Nanobody replacements against a DUF1320 protein

A lone tryptophan sits in a largely helical site on the target, a DUF1320 domain-containing protein from a Nitrososphaeria archaeon. The binder is a nanobody, and each chain is numbered sequentially, without an antibody numbering scheme.

Target: MYGSVEEVKVRLGMDVNDPTHDRTIVSFIEEADALIDAVLEANGIRTPLEDPPGRVRKLSSTIASLLFVAWRSQRRDDVVTYLRSVREELRAFAEDLRSRAGIELTGETD

Starting nanobody: DVQLVESGGGLVQPGGSLRLSCAASESISIFAVMAWYRQGPGEQRELVAVIAPFDFTDYADSVKGRFTISRDNAKNMVYLLMSNLRPEDTAVYYCNRYKGRPWGQGTQVTVSS

Predicted complex (target, then binder):
Amino acid sequence: MYGSVEEVKVRLGMDVNDPTHDRTIVSFIEEADALIDAVLEANGIRTPLEDPPGRVRKLSSTIASLLFVAWRSQRRDDVVTYLRSVREELRAFAEDLRSRAGIELTGETD
Amino acid sequence: DVQLVESGGGLVQPGGSLRLSCAASESISIFAVMAWYRQGPGEQRELVAVIAPFDFTDYADSVKGRFTISRDNAKNMVYLLMSNLRPEDTAVYYCNRYKGRPWGQGTQVTVSS
């Protein structure tokens, strides 16, 4: 899991020690991670990421939080707009990773 | 386990179109991430299209602008509309939940003159 149940609860204003929604939150983190991994794979990156950077971990928890809210309240407009920005951010991240991998494959030193 | 059955493949000329279908044996969550994959002869299976909640979609660079993924949750269906087909699109196409198992038998698409 890239995201965390604790971070999702904090974003949703929930008591971190209240387990009532834990399984539902885990389910949405799994769907958030599936979305992230699918975009990365479409852009040439192998998944899952072994050591996901903080920006990816934060994206997972943010997406999961928005999916949870959409599930409860059926608000769609904010989620769609955010997911478009997530796609662009992940495409840029994938391009950055491909550039670094290409440099490493050519034998260049850091 | 949800069973997924791919269909709609066939032999088509370069520049042609096909619509692949993926029938699920039971309801698919509207929050599920669904994907089409393909595997050419001697190649690794690669992701070609993804559909995520609220009809968010993304595509491999090799198929952008030519393929369209969609779904109809009421019918438990996922589709891949393929246009302007090229010989390099020749593969067995698989539908699944993203990183789901097991894989179905797939549907063969052959693009040849």
């Amino acid at each position: 899991m890239y995201g965390s149940v604790e971070e999702v609860k904090v974003r949703l204003g929930m008591d971190v020690n209240d387990p009532t929604h834990d399984r539902t939150i885990v389910s949405f983190i799994e769907e958030a991670d599936a979305l992230i991994d699918a975009v990365l794979e479409a852009n040439g990156i192998r998944t899952p990421l072994e050591d996901p950077p903080g920006r990816v971990r934060k994206l997972s928890s943010t997406i999961a939080s928005l999916l949870f809210v959409a599930w409860r309240s059926q608000r769609r407009d904010d989620v769609v707009t955010y997911l478009r920005s997530v796609r662009e951010e992940l495409r840029a991240f994938a391009e950055d990773l491909r550039s670094r991998a290409g440099i490493e494959l050519t034998g260049e030193t850091d | 386990d949800v069973q997924l059955v791919e269909s709609g493949g066939g032999l088509v000329q370069p520049g042609g179109s096909l619509r692949l279908s993926c029938a699920a044996s039971e309801s698919i969550s509207i929050f599920a991430v669904m994907a089409w994959y393909r595997q050419g002869p001697g190649e690794q299976r690669e992701l070609v299209a993804v559909i995520a909640p609220f009809d968010f979609t993304d595509y491999a660079d090799s198929v952008k602008g030519r393929f369209t993924i969609s779904r109809d949750n009421a019918k438990n269906m996922v589709y891949l509309l393929m246009s302007n087909l090229r010989p390099e699109d020749t593969a067995v196409y698989y539908c699944n939940r993203y990183k789901g198992r097991p894989w179905g038998q797939g549907t063969q698409v052959t693009v040849s003159s």

All structures here are computed, and whether binding rises or falls is a prediction that no measurement has checked. Each round makes replacements in the parent sequence, the best nanobody so far. Replaced residues always belong to the binder, and the residues they touch to the target.

1. The binder's Phe54, in CDR2, rests against the target's Ala70, Arg76, Val79 and Val80. What does Phe54Leu do? The variant is predicted to bind more weakly and is set aside. Leucine keeps the other partners but loses Ala70, which suggests that it fills this patch less well from the present loop.

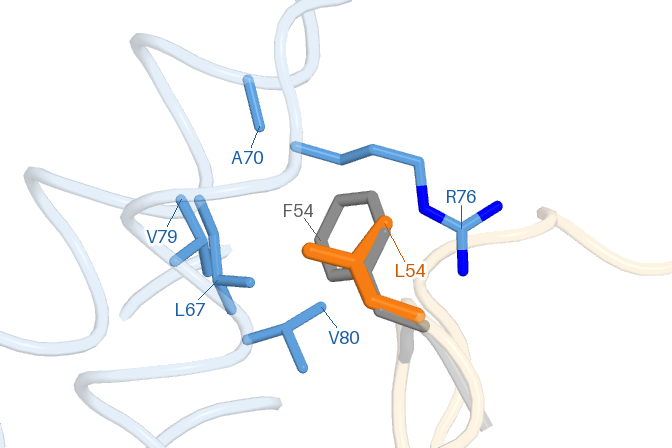
Phe54Leu, with the old side chain gray, the new one orange, and target residues including Ala70, Arg76, Val79 and Val80 blue. Dashes in these pictures mark polar contacts in a single prediction; the discussion ignores those that don't recur across predictions.

2. In CDR3, Tyr98 lies along the target's Ala34, Asp37, Ala38 and Glu41, hydrogen-bonding to Glu41, Thr47 and the backbone of Asp37 and Ala38. How does Tyr98His fare? It is predicted to bind more tightly and becomes the parent sequence. Histidine still covers Ala34, Asp37 and Ala38 but hydrogen-bonds only to Glu41. The smaller ring may sit more comfortably against the helix.

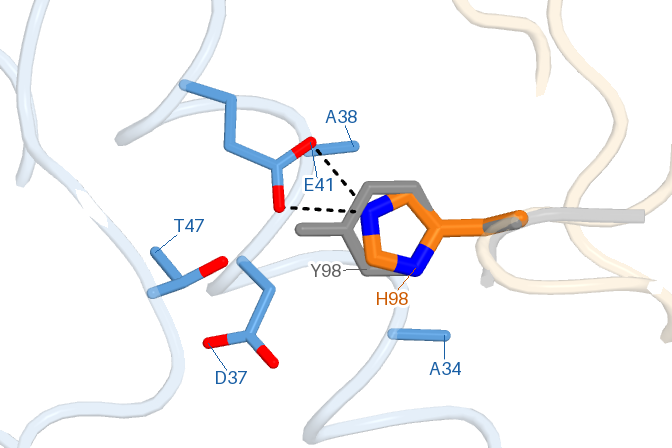
Tyr98His beside the target's Ala34, Asp37, Ala38, Glu41 and Thr47.

3. Val33 in CDR1 touches the target's Ala34 and Leu35 and makes a backbone hydrogen bond to Glu31, while Phe54 occupies the patch around Val79. What if Val33Trp and Phe54Gln arrive together? The pair is predicted to bind far more weakly and is dropped. No reliable bound arrangement emerges. Crowding by tryptophan or a polar amide on a greasy patch could each be responsible.

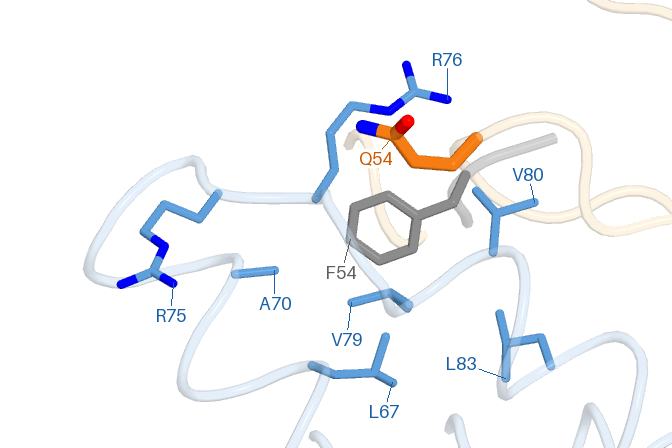
Phe54Gln, laid onto the earlier design's pose, near the target's Ala70, Arg76, Val79 and Val80.

4. Lys99 in CDR3 forms a salt bridge with the target's Asp37. Does Lys99Arg make a difference? Predicted binding is about the same, so lysine stays. Arginine forms the same bridge, and either positive group seems to serve here.

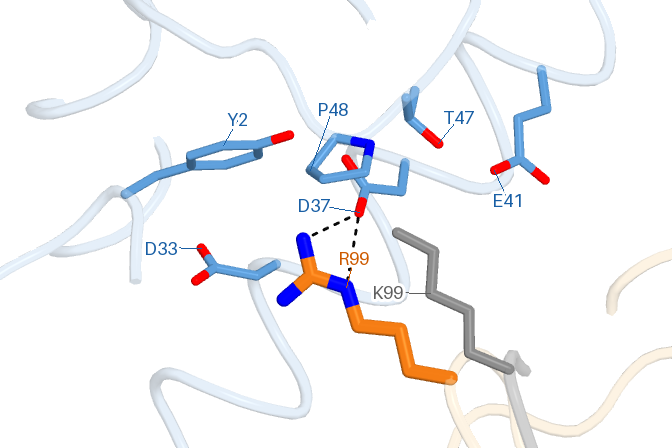
Lys99Arg near the target's Asp37, Glu41, Thr47 and Pro48.

5. Asp58 in CDR2 leans on the target's Arg87 and pairs with the charge of Arg91. What comes of lengthening it with Asp58Glu? This design is predicted to bind more tightly and is carried forward. Glutamate retains both contacts, touches Val39 and hydrogen-bonds to Asn43. Its extra carbon probably lets the acid reach two polar partners at once.

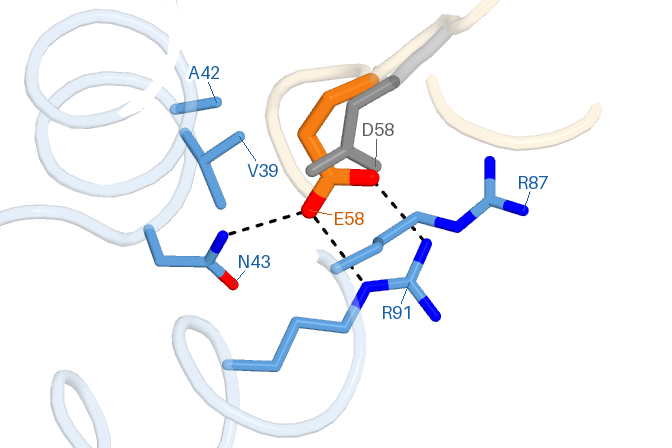
Asp58Glu among the target's Val39, Ala42, Asn43, Arg87 and Arg91.

6. In the updated parent sequence, Phe54 still meets the target's Ala70, Arg76, Val79 and Val80. How does Phe54Leu do here? Again it is predicted to bind more weakly, and phenylalanine stays. Ala70 is lost as before, so the changes at binder positions 58 and 98 apparently do not compensate.

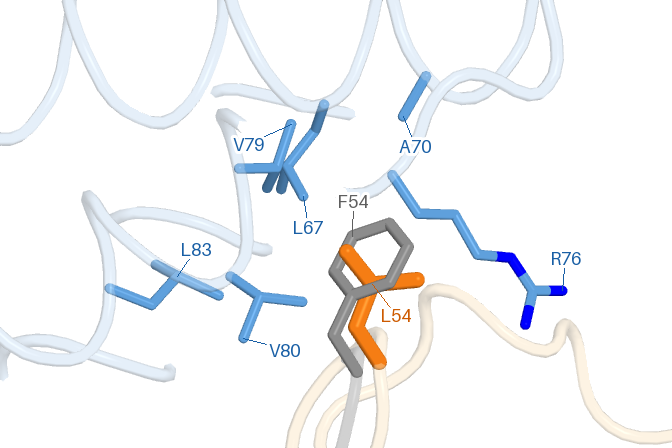
Phe54Leu with the target's Ala70, Arg76, Val79, Val80 and Leu83.

7. In CDR2, Val50 touches the target's Ala38, and Pro53 touches Leu67. What follows from Val50Trp with Pro53Phe? The combination is predicted to bind more weakly and is discarded. Tryptophan adds Leu35, Val39 and a hydrogen bond to the Ala38 backbone, while phenylalanine adds Glu31, Leu35, Ile63 and Leu83. However, the binder's Val33 and Ala52 lose Leu35, and its Leu47 loses Ala42. The large rings may gain their contacts by displacing neighbours.

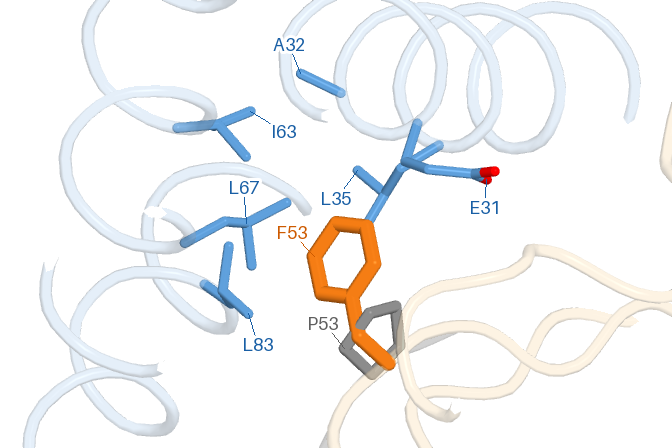
Pro53Phe near the target's Glu31, Leu35, Ile63, Leu67 and Leu83.

8. Ala32 in CDR1 only grazes the target's Glu31, and Val33 sits on Ala34 and Leu35. What do Ala32Asn and Val33Phe bring? Together they are predicted to bind more weakly, and neither is kept. Asparagine hydrogen-bonds to Glu31 and phenylalanine reaches Ala38, but the binder's Glu58 loses its bond to Asn43, and its Phe31 and Leu47 lose some packing. Added bulk may shift the whole nanobody.

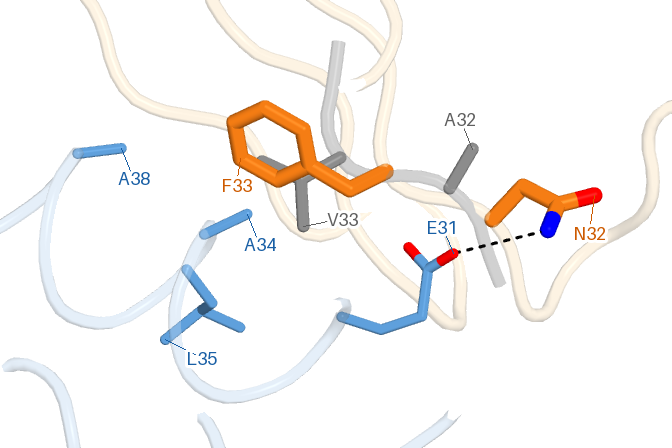
Ala32Asn and Val33Phe beside the target's Glu31, Ala34, Leu35 and Ala38.

9. Phe56 in CDR2 contacts the target's Leu35, Val39, Leu83 and Arg87, while Lys99 now touches and hydrogen-bonds to Thr47. Where do Phe56Ile and Lys99Arg lead? The variant is predicted to bind more tightly, and both enter the parent sequence. Isoleucine settles against Leu83 and Arg84. Arginine bridges to Asp37 and Glu41 and hydrogen-bonds to the side chain and backbone of Thr47. Since Lys99Arg alone is neutral in round 4, isoleucine may help directly or allow this network to form, but their effects are not separated.

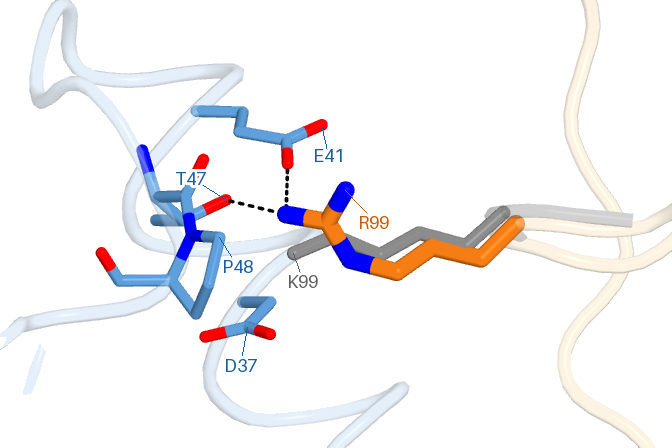
Lys99Arg with the target's Asp37, Glu41, Thr47 and Pro48.

10. Val50 faces the target's Ala38, and Phe54 now touches Leu83 alongside its earlier partners. What about Val50Leu with Phe54Met? This pair is predicted to bind far more weakly and is abandoned. Leucine adds Val39, while methionine loses Ala70. Crowding at position 50 and a more flexible chain at 54 may contribute, though the contacts hardly explain so large a drop.

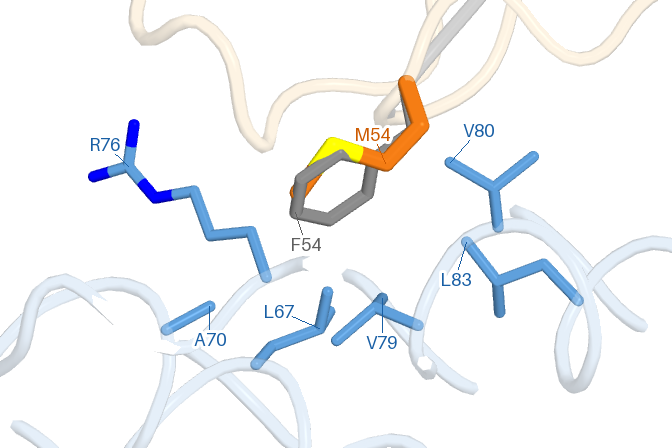
Phe54Met near the target's Ala70, Arg76, Val79, Val80 and Leu83.

11. Val33 still has its backbone hydrogen bond to the target's Glu31, and Tyr59 in CDR2 brushes Ala42. What happens with Val33Ile and Tyr59Thr? The design is predicted to bind more weakly, so the parent sequence stands. Isoleucine keeps Ala34 and Leu35 but loses that bond, and threonine remains marginal. The binder's Asp61 gains a salt bridge to the target's Arg98, while the binder's Arg99 loses its bonds to Glu41 and Thr47, plausibly a poor exchange.

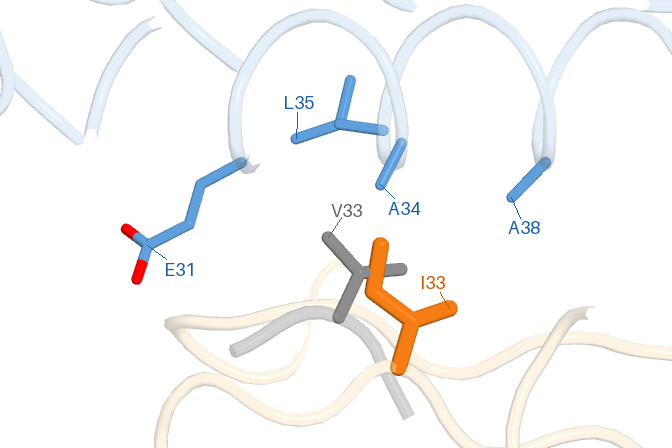
Val33Ile beside the target's Glu31, Ala34, Leu35 and Ala38.

12. Ala32 scarcely reaches the target's Glu31. What does the longer side chain of Ala32Leu do? Predicted binding is essentially unchanged, and alanine is retained. Leucine does rest against Glu31, but a hydrocarbon probably gains little beside an acid.

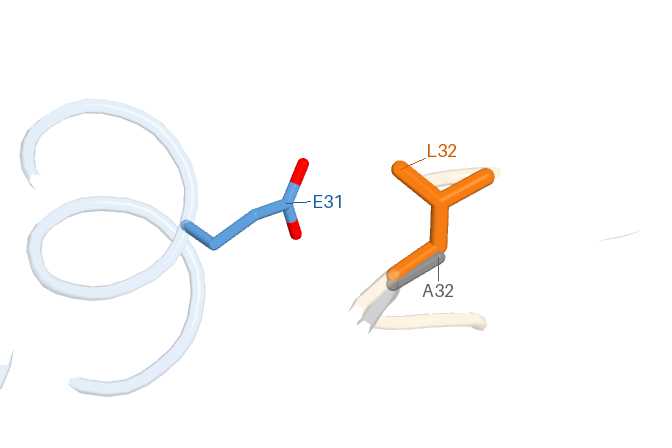
Ala32Leu next to the target's Glu31.

13. Thr57 in CDR2 hydrogen-bonds through its backbone to the target's Arg87. How does the interface respond to Thr57Trp? The variant is predicted to bind more weakly and is left behind. That bond survives, but the binder's Arg99 loses its bond to the target's Thr47 backbone. The cost may be indirect, as the local contacts do not explain it.

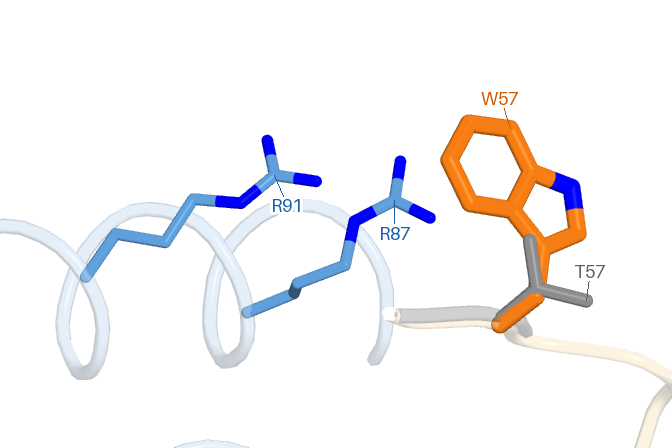
Thr57Trp near the target's Arg87 and Arg91.

14. Pro53 touches the target's Leu67, and Phe54 meets Ala70, Arg76, Val79, Val80 and Leu83. What results from Pro53Ala with Phe54Leu? The pair is predicted to bind more tightly, and both are kept. Alanine holds Leu67, leucine again gives up Ala70, and the binder's His98 gains packing against Glu41. Removing proline's constraint may let the loop seat leucine better. Still, Pro53Ala is not tried alone, and the parent sequence has changed since round 6.

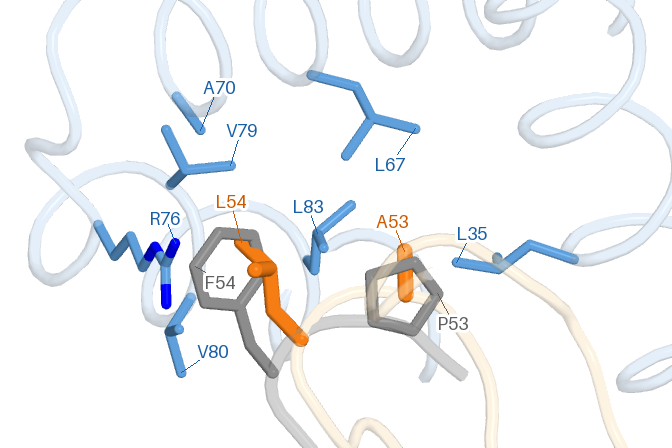
Pro53Ala and Phe54Leu among the target's Leu67, Ala70, Arg76, Val79, Val80 and Leu83.

15. With CDR2 altered, Ala32 still just skims the target's Glu31. How does Ala32Leu fare now? It leaves predicted binding about level and is not adopted. Leucine also makes only glancing contact, apparently too little to matter.

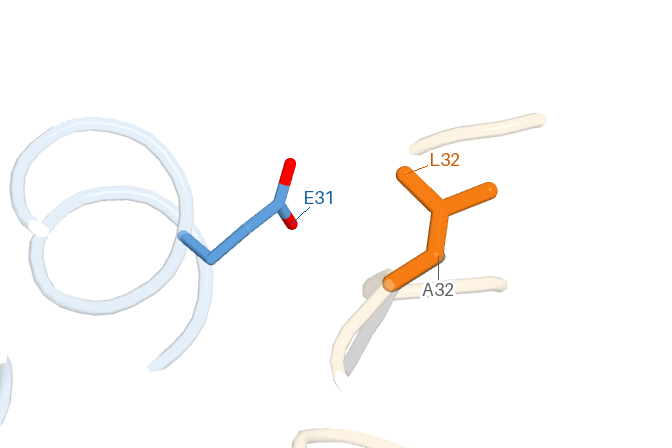
Ala32Leu beside the target's Glu31.

16. Met34 in CDR1 has no persistent contact with the target. What is the effect of Met34Leu? The variant is predicted to bind about as tightly as the parent sequence, which is retained. Leucine finds no lasting partner either, the likely reason.

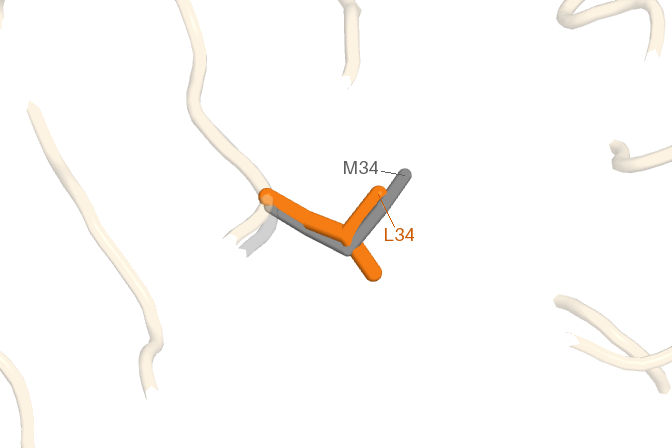
Met34Leu, with no target residue close enough to be drawn.

The best design overall comes from round 14 and carries Pro53Ala, Phe54Leu, Phe56Ile, Asp58Glu, Tyr98His and Lys99Arg. It is predicted to bind far more tightly than the starting nanobody, with a confidently modelled interface.

Final nanobody: DVQLVESGGGLVQPGGSLRLSCAASESISIFAVMAWYRQGPGEQRELVAVIAALDITEYADSVKGRFTISRDNAKNMVYLLMSNLRPEDTAVYYCNRHRGRPWGQGTQVTVSS

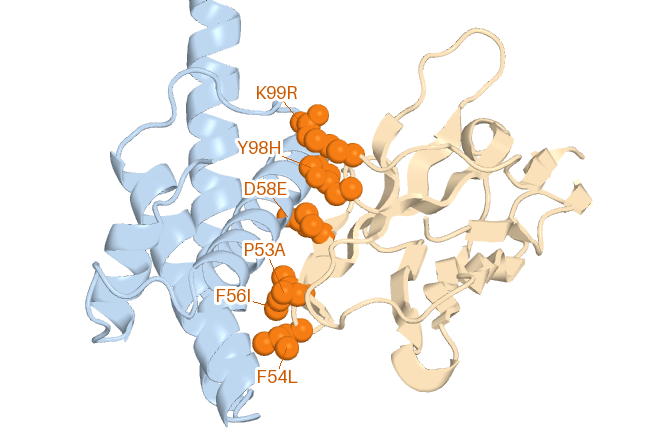
The final complex, with the target pale blue, the binder pale orange, and side chains that differ from the start as orange spheres.

What, then, does this target want from a binder? The predictions favor hydrophobic side chains, mostly of modest size, along its helices. The binder's Phe31 covers the target's Phe28, Leu67, Ala70 and Trp71, while the binder's Val33, Val50 and Ala52 lie against Ala34, Leu35 and Ala38. Binder positions 54 and 56 cover the target's patch from Val79 to Leu83, with leucine at 54 favored only in the design that also has alanine at 53 and isoleucine at 56.

Around this core, the predictions favor well-placed polar groups: glutamate at binder position 58 for the target's Asn43 and Arg91, histidine at 98 for Glu41, and arginine at 99 for Glu41 and Thr47, with the backbone at 57 holding Arg87. They disfavor tryptophan at 57 and every tested pair that enlarges position 33 or 50, and show no gain from leucine at 32 or 34. In these models, added contacts are a poor guide unless the rest of the interface stays in place.